# Mutating a nanobody against a DUF2019 protein

The target is a DUF2019 domain-containing protein from Hyphomicrobiales.

Target sequence: MILSKMPLDKLVDRFEKSCLEQYDASMNFNNSRYNRAFDAMMAVANELRSRPGDQRRSLVSLYDHPNEQVRLKAAIHTLALFSDDAREVLQKLVDDRIFPQSADASGMLRGLDEGTYVPE

Starting nanobody, numbered sequentially along the chain: QVQLQESGGGLVQPGGSLRLSCAASGLTFRILAMGWFRQAPGKEREFVAMIVKRSGSTDYADSVKGRFTISRDNGKNTVYLQMDSLKPEDTAVYYCAAATNPSDAYTEEEDYDSWGQGTQVTVSS

In silico complex, binder last:
Amino acid sequence: MILSKMPLDKLVDRFEKSCLEQYDASMNFNNSRYNRAFDAMMAVANELRSRPGDQRRSLVSLYDHPNEQVRLKAAIHTLALFSDDAREVLQKLVDDRIFPQSADASGMLRGLDEGTYVPE
Amino acid sequence: QVQLQESGGGLVQPGGSLRLSCAASGLTFRILAMGWFRQAPGKEREFVAMIVKRSGSTDYADSVKGRFTISRDNGKNTVYLQMDSLKPEDTAVYYCAAATNPSDAYTEEEDYDSWGQGTQVTVSS
Repeated sequence: MILSKMPLDKLVDRFEKSCLEQYDASMNFNNSRYNRAFDAMMAVANELRSRPGDQRRSLVSLYDHPNEQVRLKAAIHTLALFSDDAREVLQKLVDDRIFPQSADASGMLRGLDEGTYVPE
Repeated sequence: QVQLQESGGGLVQPGGSLRLSCAASGLTFRILAMGWFRQAPGKEREFVAMIVKRSGSTDYADSVKGRFTISRDNGKNTVYLQMDSLKPEDTAVYYCAAATNPSDAYTEEEDYDSWGQGTQVTVSS
């Protein structure tokens, strides 16, 4: 199905799936799968962003997902919309020491604090 | 796929109390807010109360403020509606609802995408 015709809830499902594929690929050191999963995730995020009202907001339903990669990516892709809530998700990953996502979250929080990363 | 199951309805005298429960199952991590609606015979379903999962913020219909209290059991995906000082006009089928998409207020029927089967509350003089 073409992303532009996909219902919002199915886009959120596809984002979730792409995060899980990325997680699995990283655990198996499969760079090709990892990059394809990244591209798929970005395509969904871009489609959501392009919809009226910036529908990346729907990714907040993934903040409590049982998988840490899903939580990480959902937070990152909503930083421009819900800075405080997304940072709280990132901070929890750091506090819970869920490696390697905790390291990614810590780096992201530092970049935000220092101004070296500006979410769009 | 969120499933909701209400319980706690029944027959009560005016001035009495009831506590409704709503247990959520399935993809409960997607829930952003839970609420209660009610439908009296011959009327449209109306908003009663809601609670936002992340913030704990609540809102109530004017007709129930000060008498009804919505609360959530942390970690059990269950929401409660404590109904005190019940009046005959509170007689209705009460529905639990869950929202998995963000909304400005969570006070409209359209904000919710999962619904329970309903539980009857009857307040008779």

All structures and binding effects described here are computed, not measured.

## R30Y+R54A

Consider R30Y+R54A. In the starting binder, our first baseline, R30 in CDR1 forms salt bridges with target D13 and E16, and R54 in CDR2 pairs with target D85. The mutations are predicted to hurt binding badly. No reliable pose emerges, plausibly because neither tyrosine nor alanine offers these acids a positive charge.

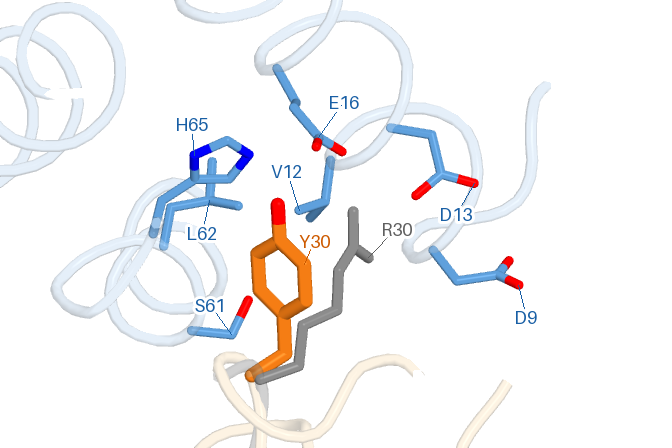
R30Y near target D13 and E16, with the old side chain gray, the new one orange and target residues blue. In every panel, a dashed line is a polar contact in that particular model; the text follows the consensus of the predictions, so the two can differ.

## F29W+L32V+R54K

In the binder's CDR1, F29 rests against the target's D64–H65–P66 loop and L32 against helical V60 and S61, while R54 pairs with target D85. The mutant complex is likely much looser than the baseline, and its geometry is uncertain. Each mutation preserves chemical class, so side-chain size and shape may matter too.

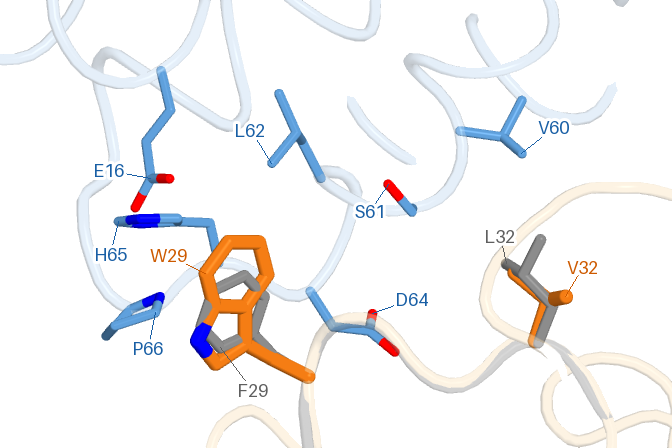
F29W+L32V near target V60, S61 and H65.

## F29H+R30K+R54G

These mutations replace the binder's ring on target D64–P66 and its arginines facing D13, E16 and D85. Predicted affinity falls far below baseline, with no convincing placement. Lysine keeps the charge at 30 but lacks arginine's broad hydrogen-bonding group, and glycine has no side chain. Either could contribute, as could the more polar histidine.

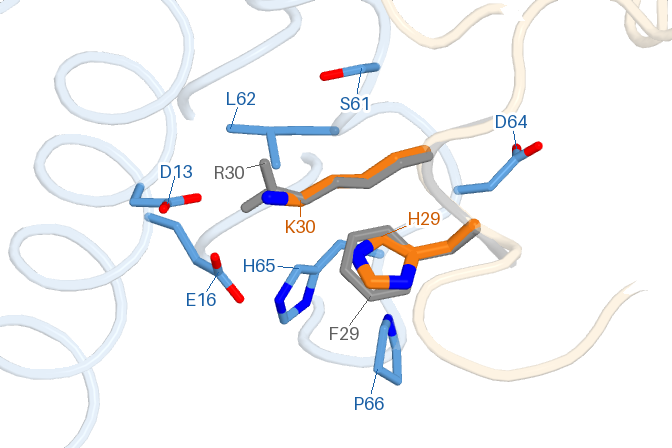
F29H+R30K near target D13, E16 and H65.

## F29K+R30K+R54L

Take F29K+R30K+R54L, which changes the same binder residues: the phenylalanine on the target loop and the salt-bridging arginines. Modelled binding suffers greatly, and the pose is unresolved. Lysine at 29 probably cannot reproduce a ring's flat packing surface, and leucine at 54 cannot pair with an acid.

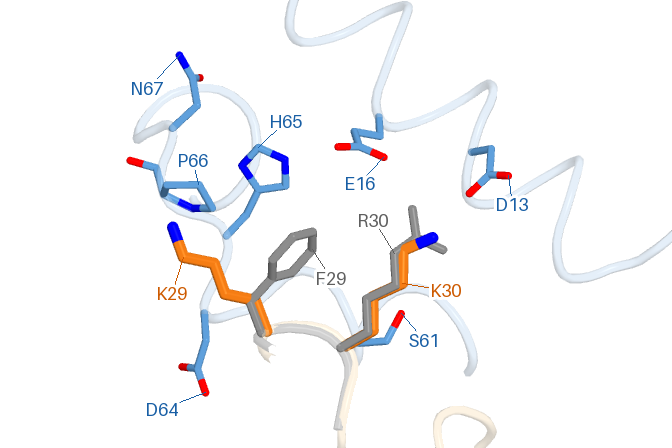
F29K+R30K near target D13, E16 and P66.

## F29L+P102S+S103T

Binder F29 lies on target D64–P66. In CDR3, P102 packs against target R57 and S58, while S103 has no lasting contact. This complex is likely far weaker than the baseline and has no dependable pose. Both arginines remain, so their charges appear insufficient when nearby packing changes. Losing proline may also loosen CDR3.

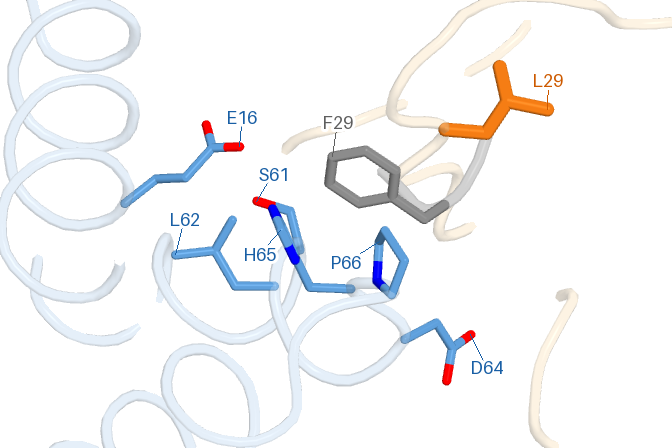
F29L near target D64, H65 and P66.

## F29H+S103Y

Of these binder residues, only F29 steadily touches the target, at D64–P66. Against the baseline, the pair sharply lowers predicted affinity. The model cannot settle on a pose. A smaller, more polar ring may suit the loop poorly, although added bulk at 103 could also be responsible.

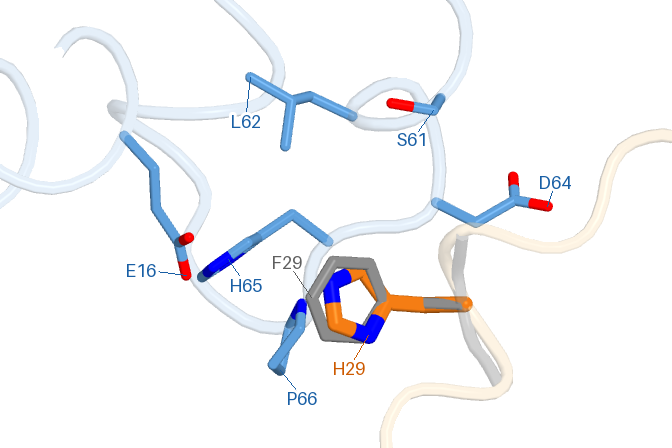
F29H near target D64, H65 and P66.

## F29L+R30L

Now consider F29L+R30L, at the binder residues that meet target D64–P66 and D13 and E16, respectively. Computed binding is much worse, with no trustworthy pose. Leucine offers neither an aromatic face nor a charge, and hydrophobicity alone seems a poor match for this largely polar surface.

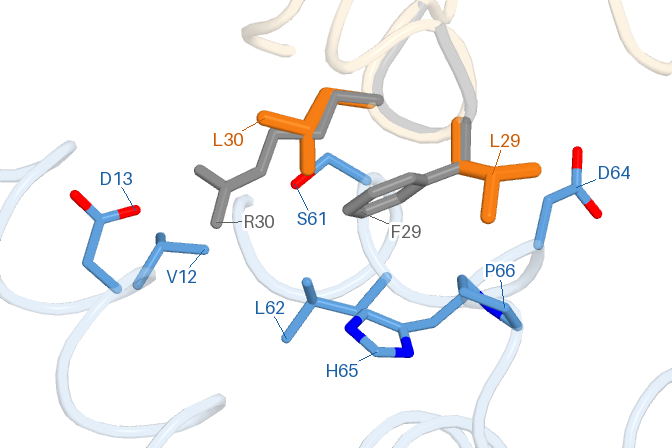
F29L+R30L near target D13, H65 and P66.

## R54S+P102Y+S103E

Binder R54 pairs with target D85, P102 lies against R57 and S58, and S103 makes no steady contact. The resulting complex is likely much looser than the baseline. Its placement is unclear. Losing the salt bridge while adding negative charge near an acid-rich target could explain this, but the individual effects cannot be separated.

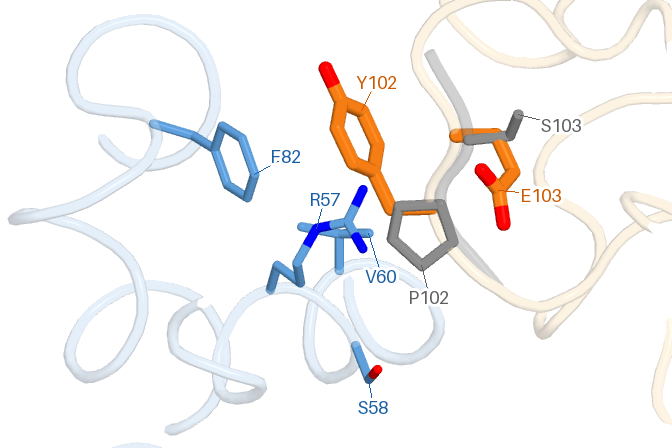
P102Y+S103E near target R57, S58 and F82.

## F29Y+L32I+P102Y

All three binder positions provide packing: F29 on target D64–P66, L32 on V60 and S61, and P102 on R57 and S58. Together the mutations raise predicted affinity, and this mutant becomes the baseline.

Y29 keeps the loop contacts and adds a hydrogen bond to target E16, while I32 retains leucine's partners. Y102 packs on target R57 and F82, where a ring can complement both arginine and phenylalanine. Binder R30 also gains packing on target S61 and L62, and R54 on Y63. The benefit probably comes from extending contacts while preserving existing ones, though no single mutation can be credited. Since P102Y also appears in the preceding mutant, its companions there look more suspect.

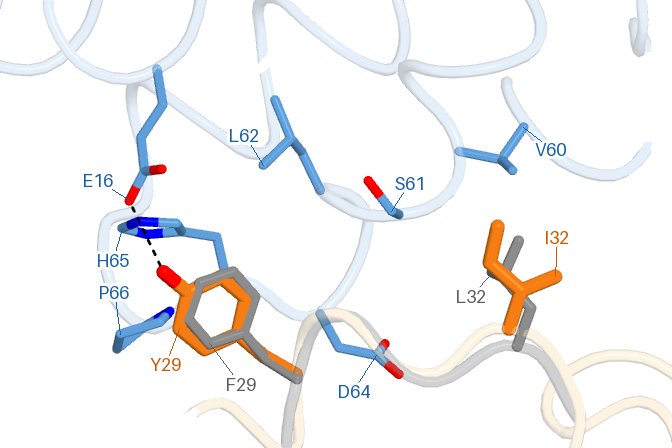
F29Y+L32I near target E16, V60, S61 and H65.

## Y29T+I32Y+Y102A

Take Y29T+I32Y+Y102A. Binder Y29 touches target E16 and D64–P66, I32 meets V60 and S61, and Y102 meets R57 and F82. The combination is predicted to weaken binding greatly, leaving no credible pose. Threonine and alanine probably cannot span the tyrosines' contacts, while a ring at 32 may crowd the helix.

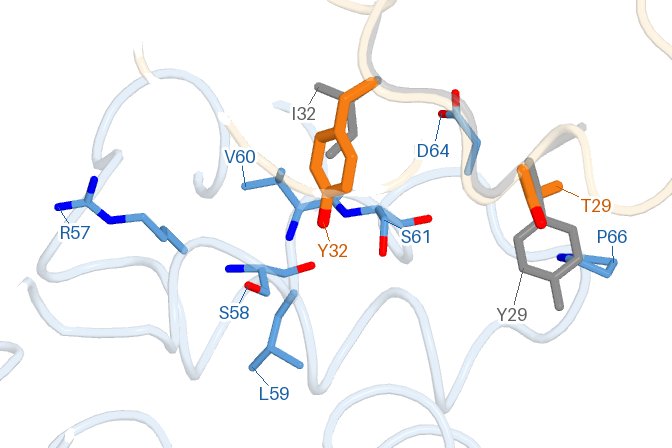
Y29T+I32Y near target V60, S61 and P66.

## R54W+T100A

Binder R54 now packs against target Y63, D85 and E88, hydrogen-bonds to the D85 backbone and forms a salt bridge with E88. T100 in CDR3 only grazes target S61. The mutant complex is likely far looser than the baseline, with uncertain geometry. Because T100 touches so little, the likelier cause is tryptophan's inability to replace arginine's charge and flexible reach.

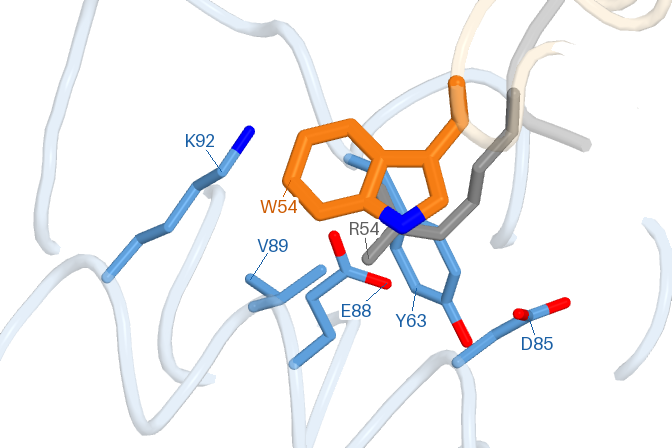
R54W near target Y63, D85 and E88.

## T100W+Y102F

Binder T100 brushes target S61, and Y102 rests on R57 and F82. These mutations keep predicted affinity near baseline and are not carried forward.

F102 keeps the same partners, suggesting that the ring matters more than its hydroxyl. W100 only skims target D9 and S61. Binder R30 gains a hydrogen bond to target S61 but loses its E16 salt bridge and L62 packing. Binder N101 hydrogen-bonds to target D9, while binder D113 comes unfavorably close to that same acid. Gains and losses may cancel.

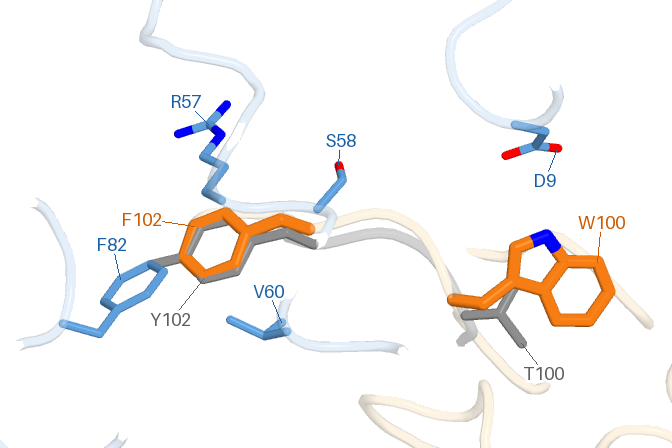
T100W+Y102F near target D9, R57 and F82.

## K53R+N101L

Consider K53R+N101L. Binder K53 in CDR2 forms a salt bridge with target D64, while N101 in CDR3 has no steady partner. Predicted binding improves greatly, and both mutations enter the baseline.

L101 packs against target L8 and D9, whereas R53 makes only slight contact with D64. Binder Y102 gains a backbone hydrogen bond to target S58. Binder R30 loses its packing on S61 and R54 its packing on D85, and R54 now forms salt bridges with target D64 and E88. The new hydrophobic contact at L8 is a plausible source of the gain, but neither mutation is tested alone.

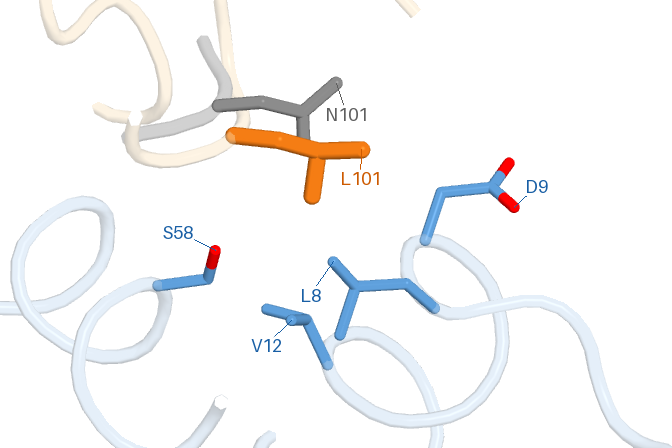
N101L near target L8, D9 and V12.

## Y29Q+R53N+Y102H

Binder Y29 engages target E16 and D64–P66, R53 grazes D64, and Y102 contacts R57, S58 and F82. This complex is likely much weaker than the baseline, and no pose is well supported. Glutamine and histidine can hydrogen-bond but probably pack less well than the tyrosines. Asparagine also removes a positive charge near D64.

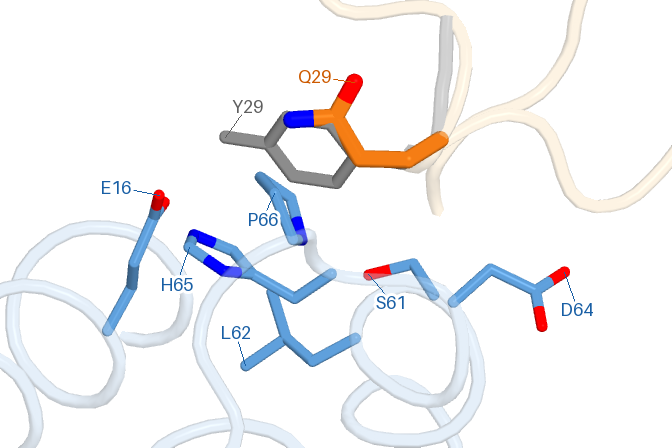
Y29Q near target E16, H65 and P66.

## Y29P+L101F+Y102V

Binder Y29 covers the target's D64–P66 loop and reaches E16, L101 meets L8 and D9, and Y102 lies on R57, S58 and F82. Predicted affinity drops far below baseline, without a reliable pose. Proline and valine remove both aromatic faces, and phenylalanine may fit poorly in leucine's place.

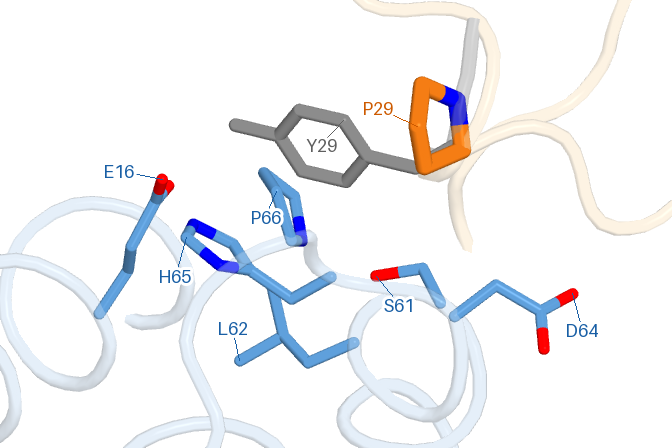
Y29P near target E16, H65 and P66.

## I32R+R54I+L101V

Now take I32R+R54I+L101V. Binder I32 packs on target V60 and S61, R54 engages Y63, D64 and E88, and L101 touches L8 and D9. Modelled binding deteriorates severely, and the placement is doubtful. The mutations put a charge against valine, remove one from between acids and shorten the side chain facing L8, all plausible penalties.

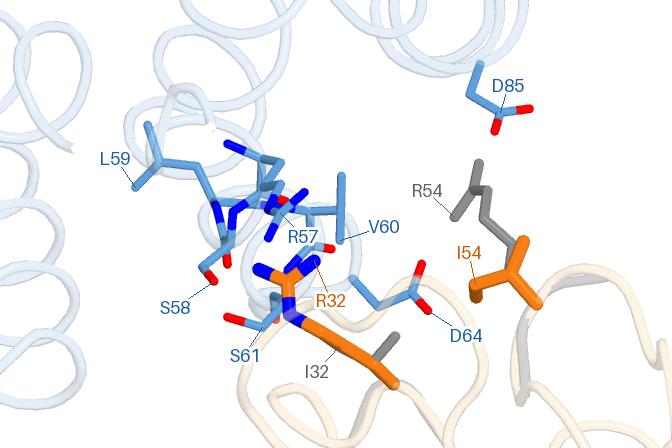
I32R+R54I near target V60, S61 and D64.

## Y29F+I32L+Y102A

Binder Y29 meets target E16 and D64–P66, I32 meets V60 and S61, and Y102 meets R57, S58 and F82. The mutant complex is likely far looser than the baseline.

The binder adopts a different pose, in which F29 and L32 have no steady contacts and A102 forms a backbone-to-backbone hydrogen bond with target L3. Because F29 and L32 both pack at the original site in the starting design, lost packing at 102 is the leading suspect.

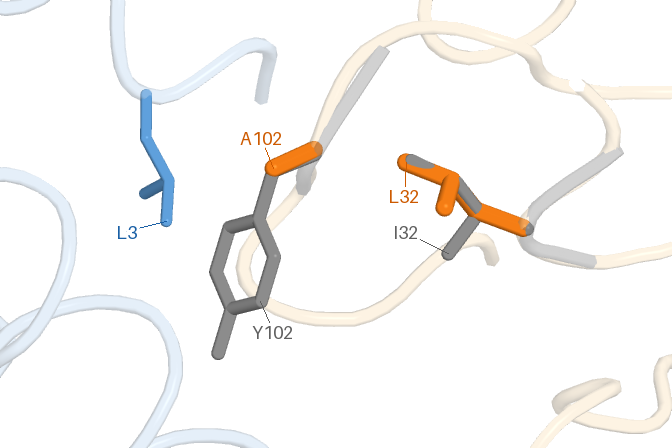
I32L+Y102A shown with target L3.

## R30D+R54P+Y102V

Binder R30 pairs with target D13 and E16 and packs on L62. R54 engages target Y63, D64 and E88, and Y102 contacts R57, S58 and F82. The mutations steeply lower predicted affinity from baseline, and no convincing pose remains. Aspartate likely repels the acids that arginine attracts, while proline removes the other arginine's charge and valine removes a ring.

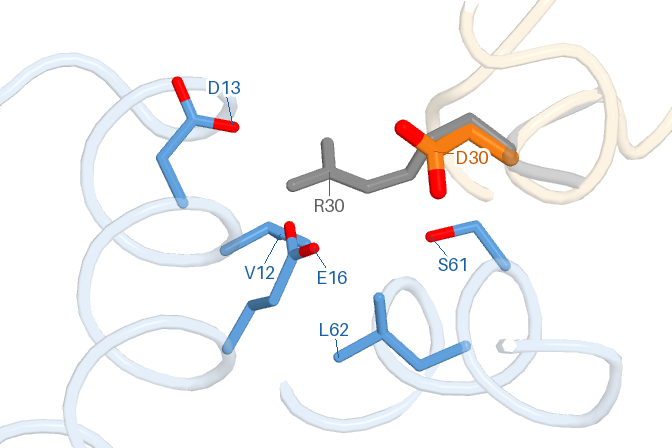
R30D near target D13, E16 and L62.

## What the target wants from a binder

The best design carries F29Y+L32I+K53R+N101L+P102Y. Its interface is modelled with confidence, and it is predicted to bind far better than the start.

Final sequence: QVQLQESGGGLVQPGGSLRLSCAASGLTYRIIAMGWFRQAPGKEREFVAMIVRRSGSTDYADSVKGRFTISRDNGKNTVYLQMDSLKPEDTAVYYCAAATLYSDAYTEEEDYDSWGQGTQVTVSS

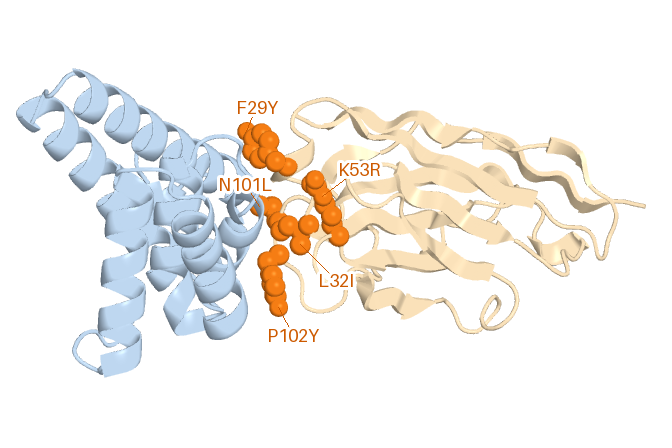
The final complex, with the target pale blue, the binder pale orange and side chains that differ from the start as orange spheres.

The predictions favor arginine at binder positions 30 and 54, facing target D13 and E16 on one side and D64 and E88 on the other. Every mutant replacing either arginine fares far worse, even with lysine, although each also carries other mutations. Binder D104 supplies the opposite pairing, a salt bridge with target R57.

Around these charges, the predictions favor well-fitted packing: tyrosine at binder position 29 for the target's D64–P66 loop and E16, isoleucine at 32 for V60 and S61, leucine at 101 for L8 and D9, and tyrosine or perhaps phenylalanine at 102 for R57 and F82. Extra bulk at 100 brings no evident gain.

They disfavor combinations that strip the arginines, place negative charge against the target's acids, trade the rings at 29 and 102 for small or more polar side chains, or put a bulky or charged residue at 32.